Interviewer: How does a small helical binder grip a surface where greasy strand residues lie among charged side chains and polar loops? Our target is a sulfatase N-terminal domain-containing protein from Actinomycetota.

Target: MDVRFGDEQRTIETATALDAVLTEAARRQTLLFLVGDNGTMVVGVGHPTHAVLLYNPNAGRPPMHALGDATADSCELQPPLAFDGRGFFDRCAIPVDRARHAAQAFFESSGGLPSSVVWESEPVVSTAC

Starting minibinder: MSKLEFLTAIMLAYIALSQIARMPDKEERRRKIKEYIEMLEELMKETDDEDIKSQIQYVKDRFEELLAAN

A model of the two together, with the target as the first chain:
């Protein structure tokens, strides 16, 4: 599975290697890109309490984003839910441990959509306040 | 370009849709939309992979819809 964050690009072969990349990328609030055979996942990592998840399926289906516990288009999290300067609404805030679990499920399925989180397709709600 | 590079660019453009839609300055917003449409058109020429082309087209269509609404 090919991965990218910042200026880093790697191929990972194991769940342990994915966990190491997630930990390394989380040194700052950045977007991590995971490219599997069946789809692509984007993980916002490095926030102390929350992450964001996006999923791009293969052709013929729209991209999705994961929904957290909040339901409003608000931006009250501290620090802000922003990755590489791209802000996300609080309703996109996924607890870090749930996001890491979803990323591992994505890896184990070679890019399948994880069932451990709720997904919403359109409209895109990835913009910050 | 690798598959990783294509899909990264596609997802960055997809994320940018919401940010651009909320820009307060109409002229700057329209300029950014046109820049992304042009970038996605050029990206389309760099691949023969029909799956990647379909994903580029999906995001480009969303930018074209946004331009027409603004």
């Amino acid at each position: 599975m090919d991965v990218r964050f910042g200026d880093e690009q790697r191929t990972i072969e194991t769940a342990t290697a994915l966990d190491a990349v997630l930990t390394e990328a989380a040194r700052r609030q950045t977007l991590l890109f995971l490219v599997g055979d069946n789809g692509t996942m984007v993980v916002g990592v490095g926030h102390p309490t929350h992450a964001v998840l996006l999923y791009n399926p293969n052709a013929g289906r729209p991209p999705m984003h994961a929904l957290g516990d909040a339901t409003a288009d608000s931006c009250e999290l501290q620090p802000p839910l922003a990755f590489d300067g791209r802000g996300f609404f609080d309703r996109c805030a996924i607890p870090v441990d749930r996001a890491r679990h979803a990323a591992q499920a994505f890896f184990e399925s070679s890019g399948g959509l994880p069932s451990s989180v709720v997904w919403e397709s359109e409209p895109v709600v990835s913009t910050a306040c | 370009m690798s598959k990783l590079e294509f899909l990264t660019a596609i997802m960055l453009a997809y994320i940018a849709l919401s940010q651009i839609a909320r820009m307060p300055d109409k002229e700057e917003r329209r300029r950014k939309i046109k820049e992304y449409i042009e970038m996605l058109e050029e990206l389309m020429k760099e691949t023969d992979d029909e799956d990647i082309k379909s994903q580029i087209q999906y995001v480009k269509d969303r930018f074209e819809e946004l331009l027409a609404a603004n």

Designer: It has to cover nonpolar surface without stranding polar groups. All structures and outcomes here are computed predictions, not laboratory measurements. Mutated residues are the binder's, and the partners they touch are the target's.

Interviewer: What about Gln19Glu, Asp61Gly and Arg62Met?

Designer: Gln19, on helix 1, touches Arg86 and Thr127; the other two, on helix 3, lack steady partners. The modelled interface improves, and this variant becomes the baseline. Glu19 forms a salt bridge with Arg86, while Met62 grazes Pro62 and Pro63. Charge pairing plausibly helps, though no mutation is isolated.

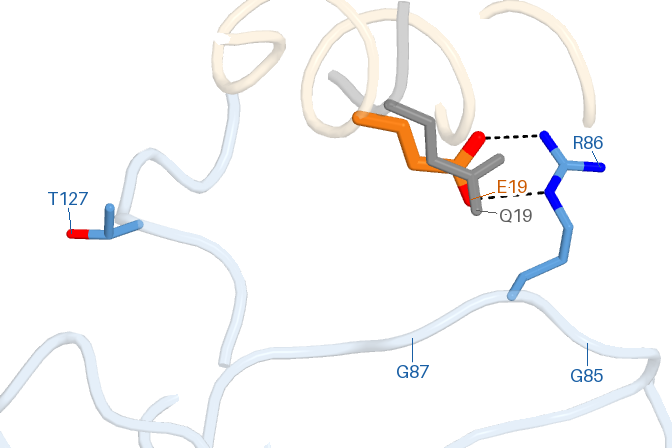
Gln19Glu near target Arg86 and Thr127, with the old side chain gray, the new orange and target residues blue. Dashes in these pictures mark polar contacts in a single prediction; only those that persist from model to model count as bonds in the text.

Interviewer: Asp51Trp, Tyr58Trp and Met62Leu, all on helix 3?

Designer: Asp51 touches Asn58, Tyr58 lies along Gly60 to Pro62, and Met62 grazes the prolines. Predicted binding is far worse. Trp51 gains a hydrogen bond to the Asn58 backbone, but binder Gln55 loses that partner, and Trp58 lacks tyrosine's bond to Gly60. The bulk may unsettle the loop contacts.

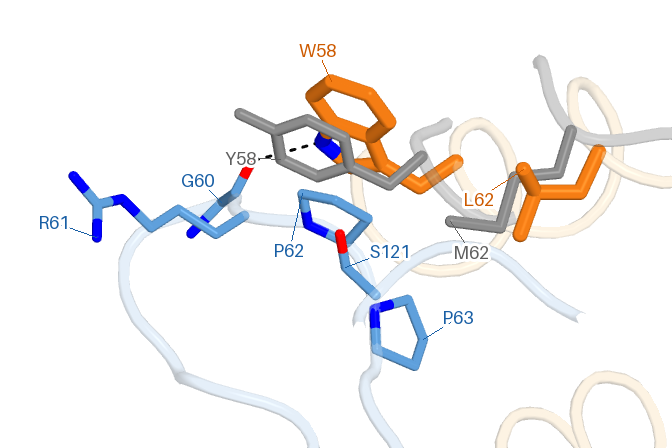
Tyr58Trp and Met62Leu near target Gly60, Pro62 and Pro63.

Interviewer: Asp51Val alone?

Designer: Asp51 rests against Asn58, and replacing it is predicted to be harmful. Valine keeps that contact, but binder Gln55 trades its hydrogen bond to Asn56 for one to Pro57, perhaps a poor exchange.

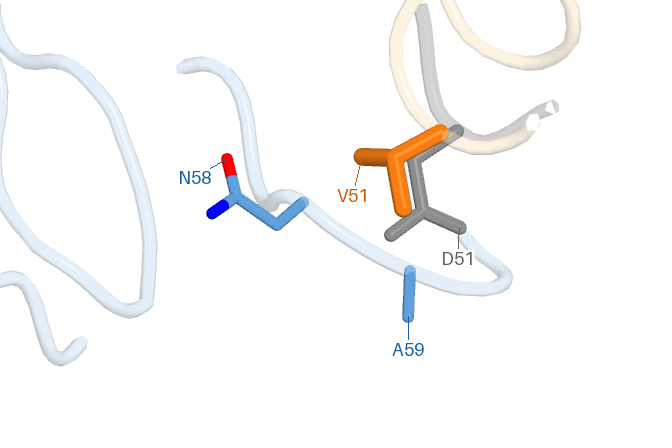
Asp51Val near target Asn58 and Ala59.

Interviewer: Leu17Met, Gln55Glu and Tyr58Phe?

Designer: Leu17 has no steady partner; Gln55 hydrogen-bonds to Asn56 and Asn58, and Tyr58 to Gly60. The set is predicted to be tolerated, without displacing the baseline. Met17 reaches Val124 and Glu55 bonds to the Ala59 and Gly60 backbone, possibly offsetting the lost bonds.

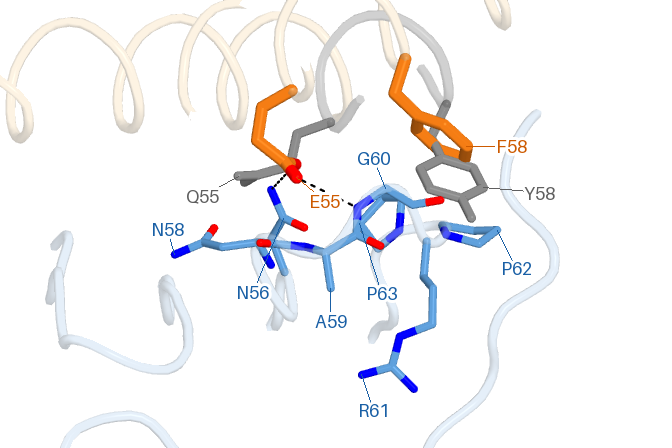
Gln55Glu and Tyr58Phe near target Asn56, Ala59 and Gly60.

Interviewer: Leu17Phe?

Designer: Leu17, on helix 1, makes no lasting target contact. The variant is predicted to bind more weakly. Phenylalanine finds no partner either, and binder Met11 loses Leu54, so the effect may be indirect.

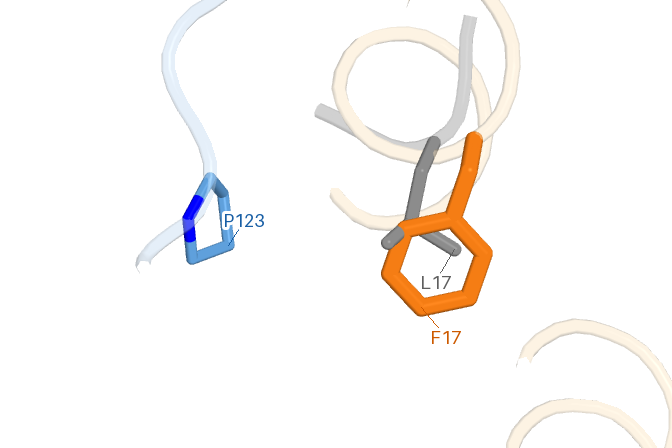
Leu17Phe near target Pro123.

Interviewer: Thr8Val, Glu19Gln and Asp51Asn?

Designer: The originals touch Phe33, Arg86 and Asn58, respectively. The modelled interface deteriorates sharply. Val8 and Asn51 add contacts, but neutral Gln19 only brushes Arg86. The missing salt bridge is a likely contributor.

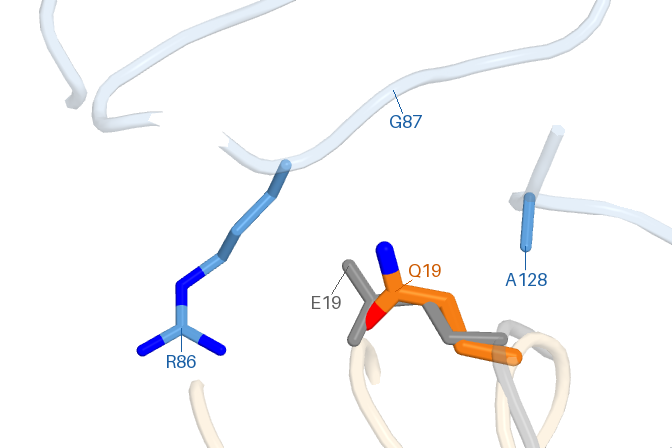
Glu19Gln near target Arg86, Gly87 and Ala128.

Interviewer: Met11Trp, Glu19Arg and Arg22Lys?

Designer: Met11 nestles among Val42, Leu54, Asn56 and Pro63; Glu19 pairs with Arg86, and Arg22 leans on Phe89. This is predicted to be severely damaging. No reliable pose emerges, so crowding by tryptophan and repulsion between arginines remain guesses.

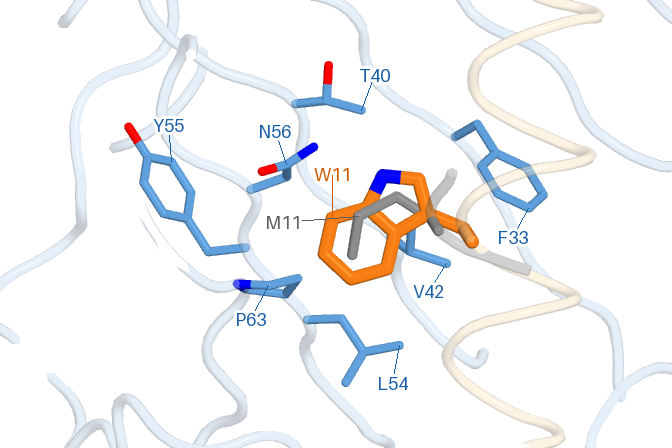
Met11Trp near target Val42, Leu54 and Asn56.

Interviewer: Gln55His?

Designer: Gln55 links Asn56 and the Asn58 backbone. The variant is predicted to bind worse. Histidine bonds to the Pro57 backbone instead, suggesting that its ring cannot reproduce the flexible amide's geometry.

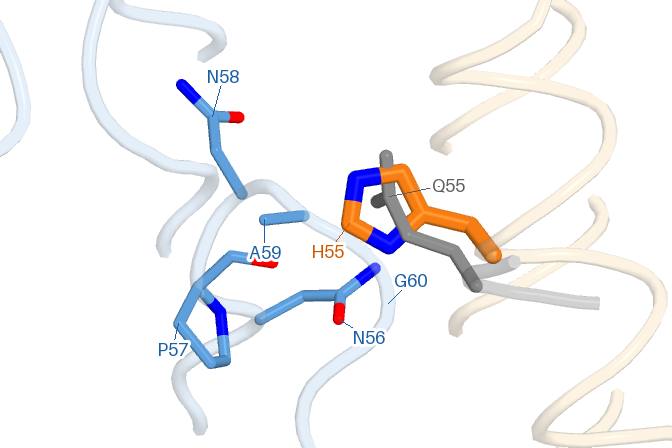
Gln55His near target Asn56, Pro57 and Asn58.

Interviewer: Gln55Glu by itself?

Designer: Starting from those same glutamine bonds, the modelled interface deteriorates. Glutamate keeps Asn56 and bonds to Ala59 and Gly60, while binder Tyr58 loses its Gly60 bond. Its earlier companion mutations may have masked a cost.

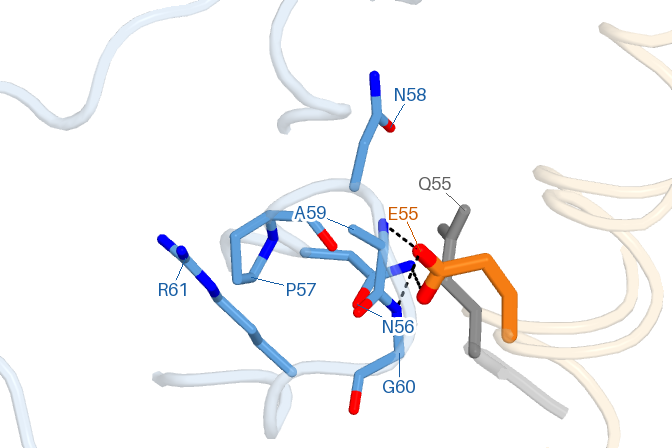
Gln55Glu near target Asn56, Ala59 and Gly60.

Interviewer: Ile15Phe?

Designer: Ile15, midway along helix 1, fits against Leu54, Arg86 and Phe88. The mutation is predicted to be very harmful, and the binder can no longer be placed with confidence. The space is probably too tight for an aromatic ring.

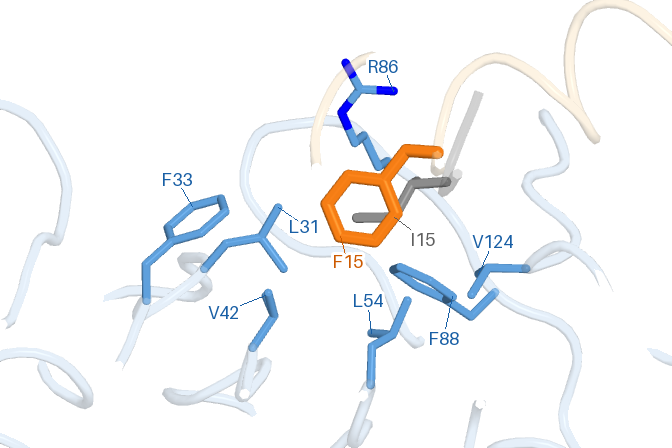
Ile15Phe near target Leu54, Arg86 and Phe88.

Interviewer: Leu7Gln?

Designer: Leu7, early in helix 1, sits against Val35. The variant is predicted to bind more tightly and becomes the baseline. Glutamine retains Val35 and hydrogen-bonds to Thr40 and Asn56, probably satisfying polar groups that leucine cannot.

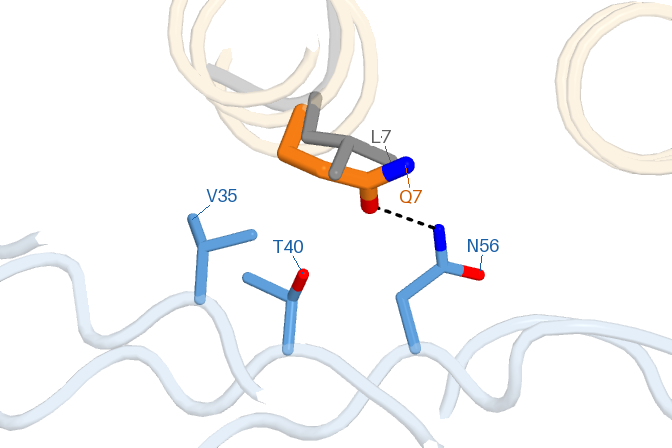
Leu7Gln near target Val35, Thr40 and Asn56.

Interviewer: Gln7Met, Thr8Val and Glu19Asn?

Designer: Gln7 bonds to Thr40 and Asn56, Thr8 touches Phe33, and Glu19 pairs with Arg86. The modelled interface deteriorates. Val8 adds contact with Arg4, but Met7 makes neither hydrogen bond and Asn19 has no salt bridge. Extra packing seems not to repay those polar losses.

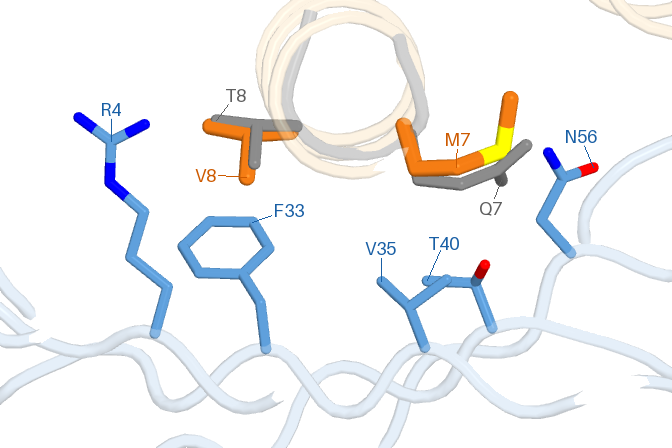
Gln7Met and Thr8Val near target Arg4, Phe33, Thr40 and Asn56.

Interviewer: Tyr14Phe?

Designer: Tyr14, on helix 1, covers Leu54, Pro63 and Met64, and hydrogen-bonds to His65 and the Pro63 backbone. The swap is predicted to be harmless, and the baseline stays. Phenylalanine keeps the packing and adds Pro123, suggesting that the ring matters more than the hydroxyl.

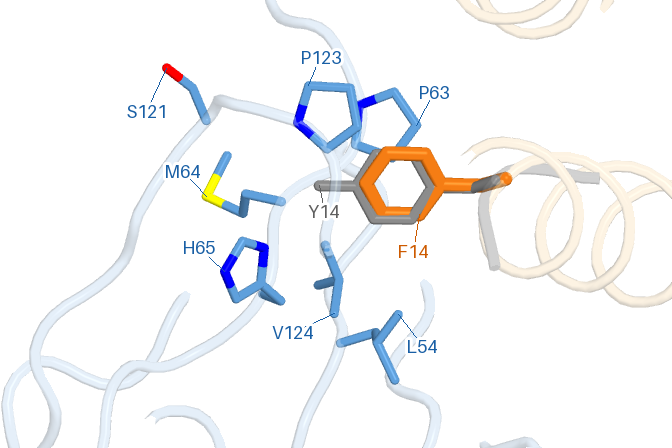
Tyr14Phe near target Leu54, Pro63, His65 and Pro123.

Interviewer: Met11Ile, Glu19Asp and Tyr58Arg?

Designer: Met11 reaches from Val42 and Leu54 to Pro63, Glu19 pairs with Arg86, and Tyr58 bonds to Gly60. This variant is predicted to bind worse. Ile11 trades Leu54 and Pro63 for Phe33 and Thr40, and Arg58 lacks the Gly60 bond. Asp19 bonds to Thr127, perhaps being too short to reach Arg86.

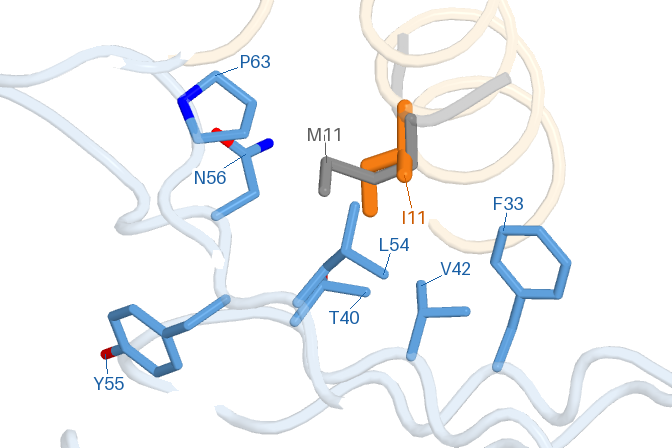
Met11Ile near target Phe33, Val42, Leu54 and Pro63.

Interviewer: Arg22Phe?

Designer: Arg22, late in helix 1, leans on Phe89 and Ala128. Predicted binding is about the same, so the baseline keeps arginine. Phenylalanine touches Phe89 and Val124, which suggests that packing here needs no charge.

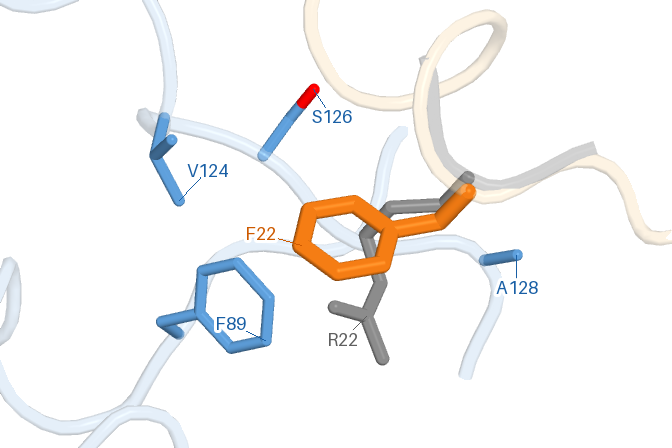
Arg22Phe near target Phe89, Val124 and Ala128.

Interviewer: Lys3Pro, Met11Leu and Tyr14Lys?

Designer: Lys3 touches Val35 and bonds to the Gly36 backbone, while Met11 and Tyr14 share Leu54 and Pro63. The modelled interface deteriorates greatly. Pro3 has no steady partner, Leu11 misses Pro63, and binder Gln7 loses its Thr40 bond. Lys14 keeps tyrosine's neighbours but may cover them less well. Any of these could contribute.

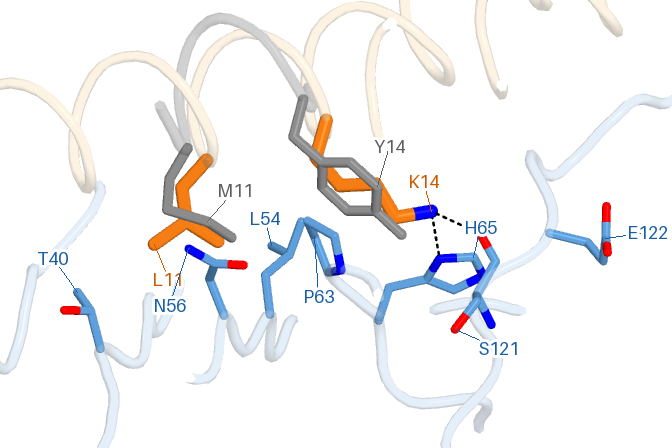
Tyr14Lys and Met11Leu near target Leu54, Pro63 and His65.

Interviewer: Ala16Phe, Ala21Leu and Tyr58Val?

Designer: On helix 1, Ala16 skims Arg86 and Ala21 has no lasting partner; Tyr58 lines the Gly60 loop. The set is predicted to be damaging. The larger helix 1 residues gain no contacts, while Val58 loses Arg61 and the Gly60 bond. Poorer loop coverage is a plausible cause.

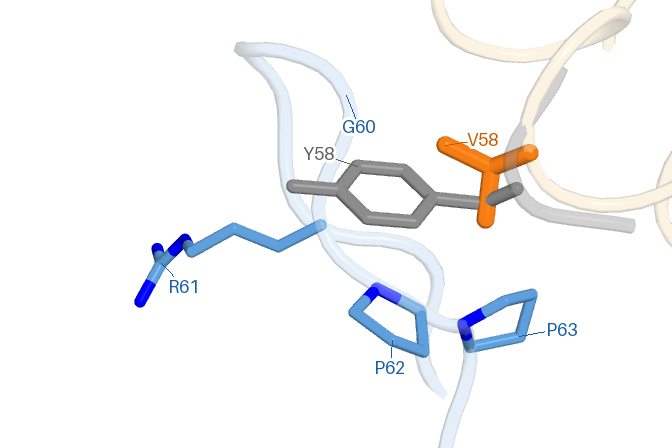
Tyr58Val near target Gly60, Arg61 and Pro62.

Interviewer: Leu4Tyr, Ile10Gln and Ile15Trp?

Designer: Leu4 rests on Arg4, Gln9 and Val35, Ile10 grazes Asn56, and Ile15 meets Leu54, Arg86 and Phe88. The variant is predicted to bind far more weakly, with no dependable pose to inspect. Crowding at position 15 would fit the phenylalanine result, though the other mutations may contribute.

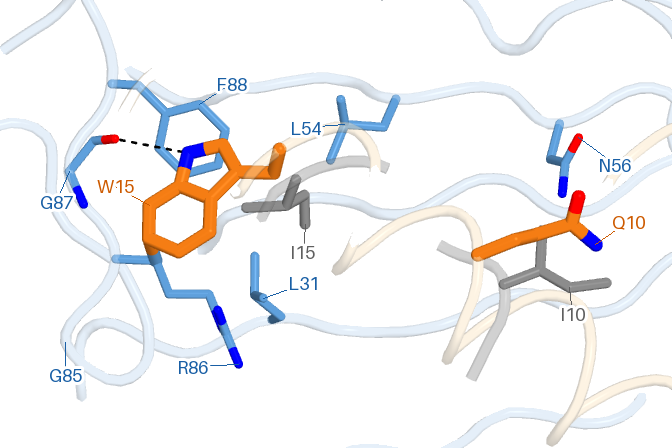
Ile15Trp and Ile10Gln near target Leu54, Asn56, Arg86 and Phe88.

Interviewer: Leu4Asn, Leu12Ala and Tyr58Phe?

Designer: Leu4 has those same three partners, Leu12 covers Phe33 and bonds through its backbone to Arg86, and Tyr58 bonds to Gly60. Together the mutations are predicted to be highly damaging. Asn4 bonds to Asp2 but loses Arg4 and Gln9, Ala12 has no steady contact, and Phe58 packs without the hydrogen bond. Losing both leucines probably strips away useful nonpolar coverage.

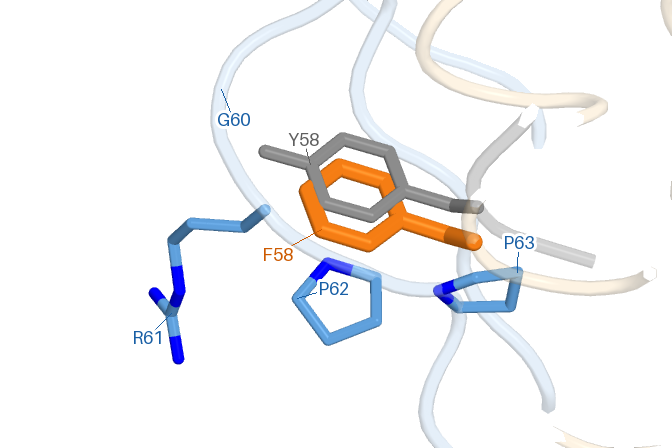
Tyr58Phe near target Gly60, Arg61 and Pro62.

Interviewer: Which design comes out best overall?

Designer: The one carrying Leu7Gln, Gln19Glu, Asp61Gly and Arg62Met. It is predicted to bind far better than the start, with a confidently modelled interface.

Final minibinder: MSKLEFQTAIMLAYIALSEIARMPDKEERRRKIKEYIEMLEELMKETDDEDIKSQIQYVKGMFEELLAAN

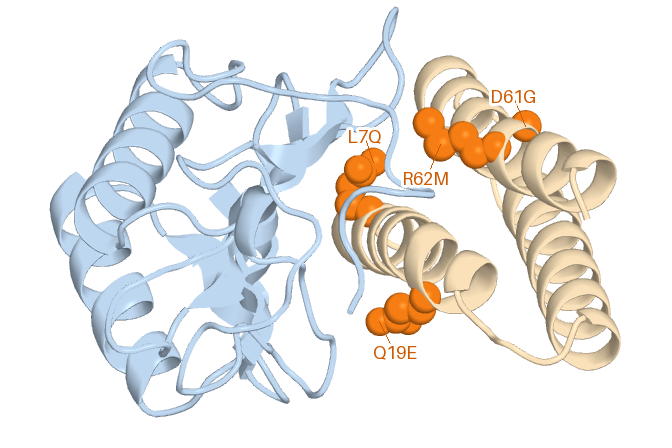
The whole final complex, with the target pale blue, the binder pale orange and side chains that differ from the start as orange spheres.

Interviewer: So what does this target want from a binder?

Designer: The predictions favor a nonpolar stripe along helix 1, where Leu4, Met11, Leu12 and Ile15 cover target Val35, Val42, Phe33, Leu54 and Phe88, with an aromatic ring at position 14. Around it they favor polar side chains of suitable reach: Gln7 for Thr40 and Asn56, and Glu19 for Arg86. On helix 3, Asp51, Gln55 and Tyr58 hold the target stretch from Asn56 to Pro62.

Phenylalanine appears tolerated at binder positions 14 and 22. The predictions argue against aromatic bulk at 15 or 17, valine at 51, and histidine or glutamate alone at 55. Less directly, since those mutations come in groups, they also argue against replacing Met11 or Glu19 and against shrinking the leucines at 4 and 12.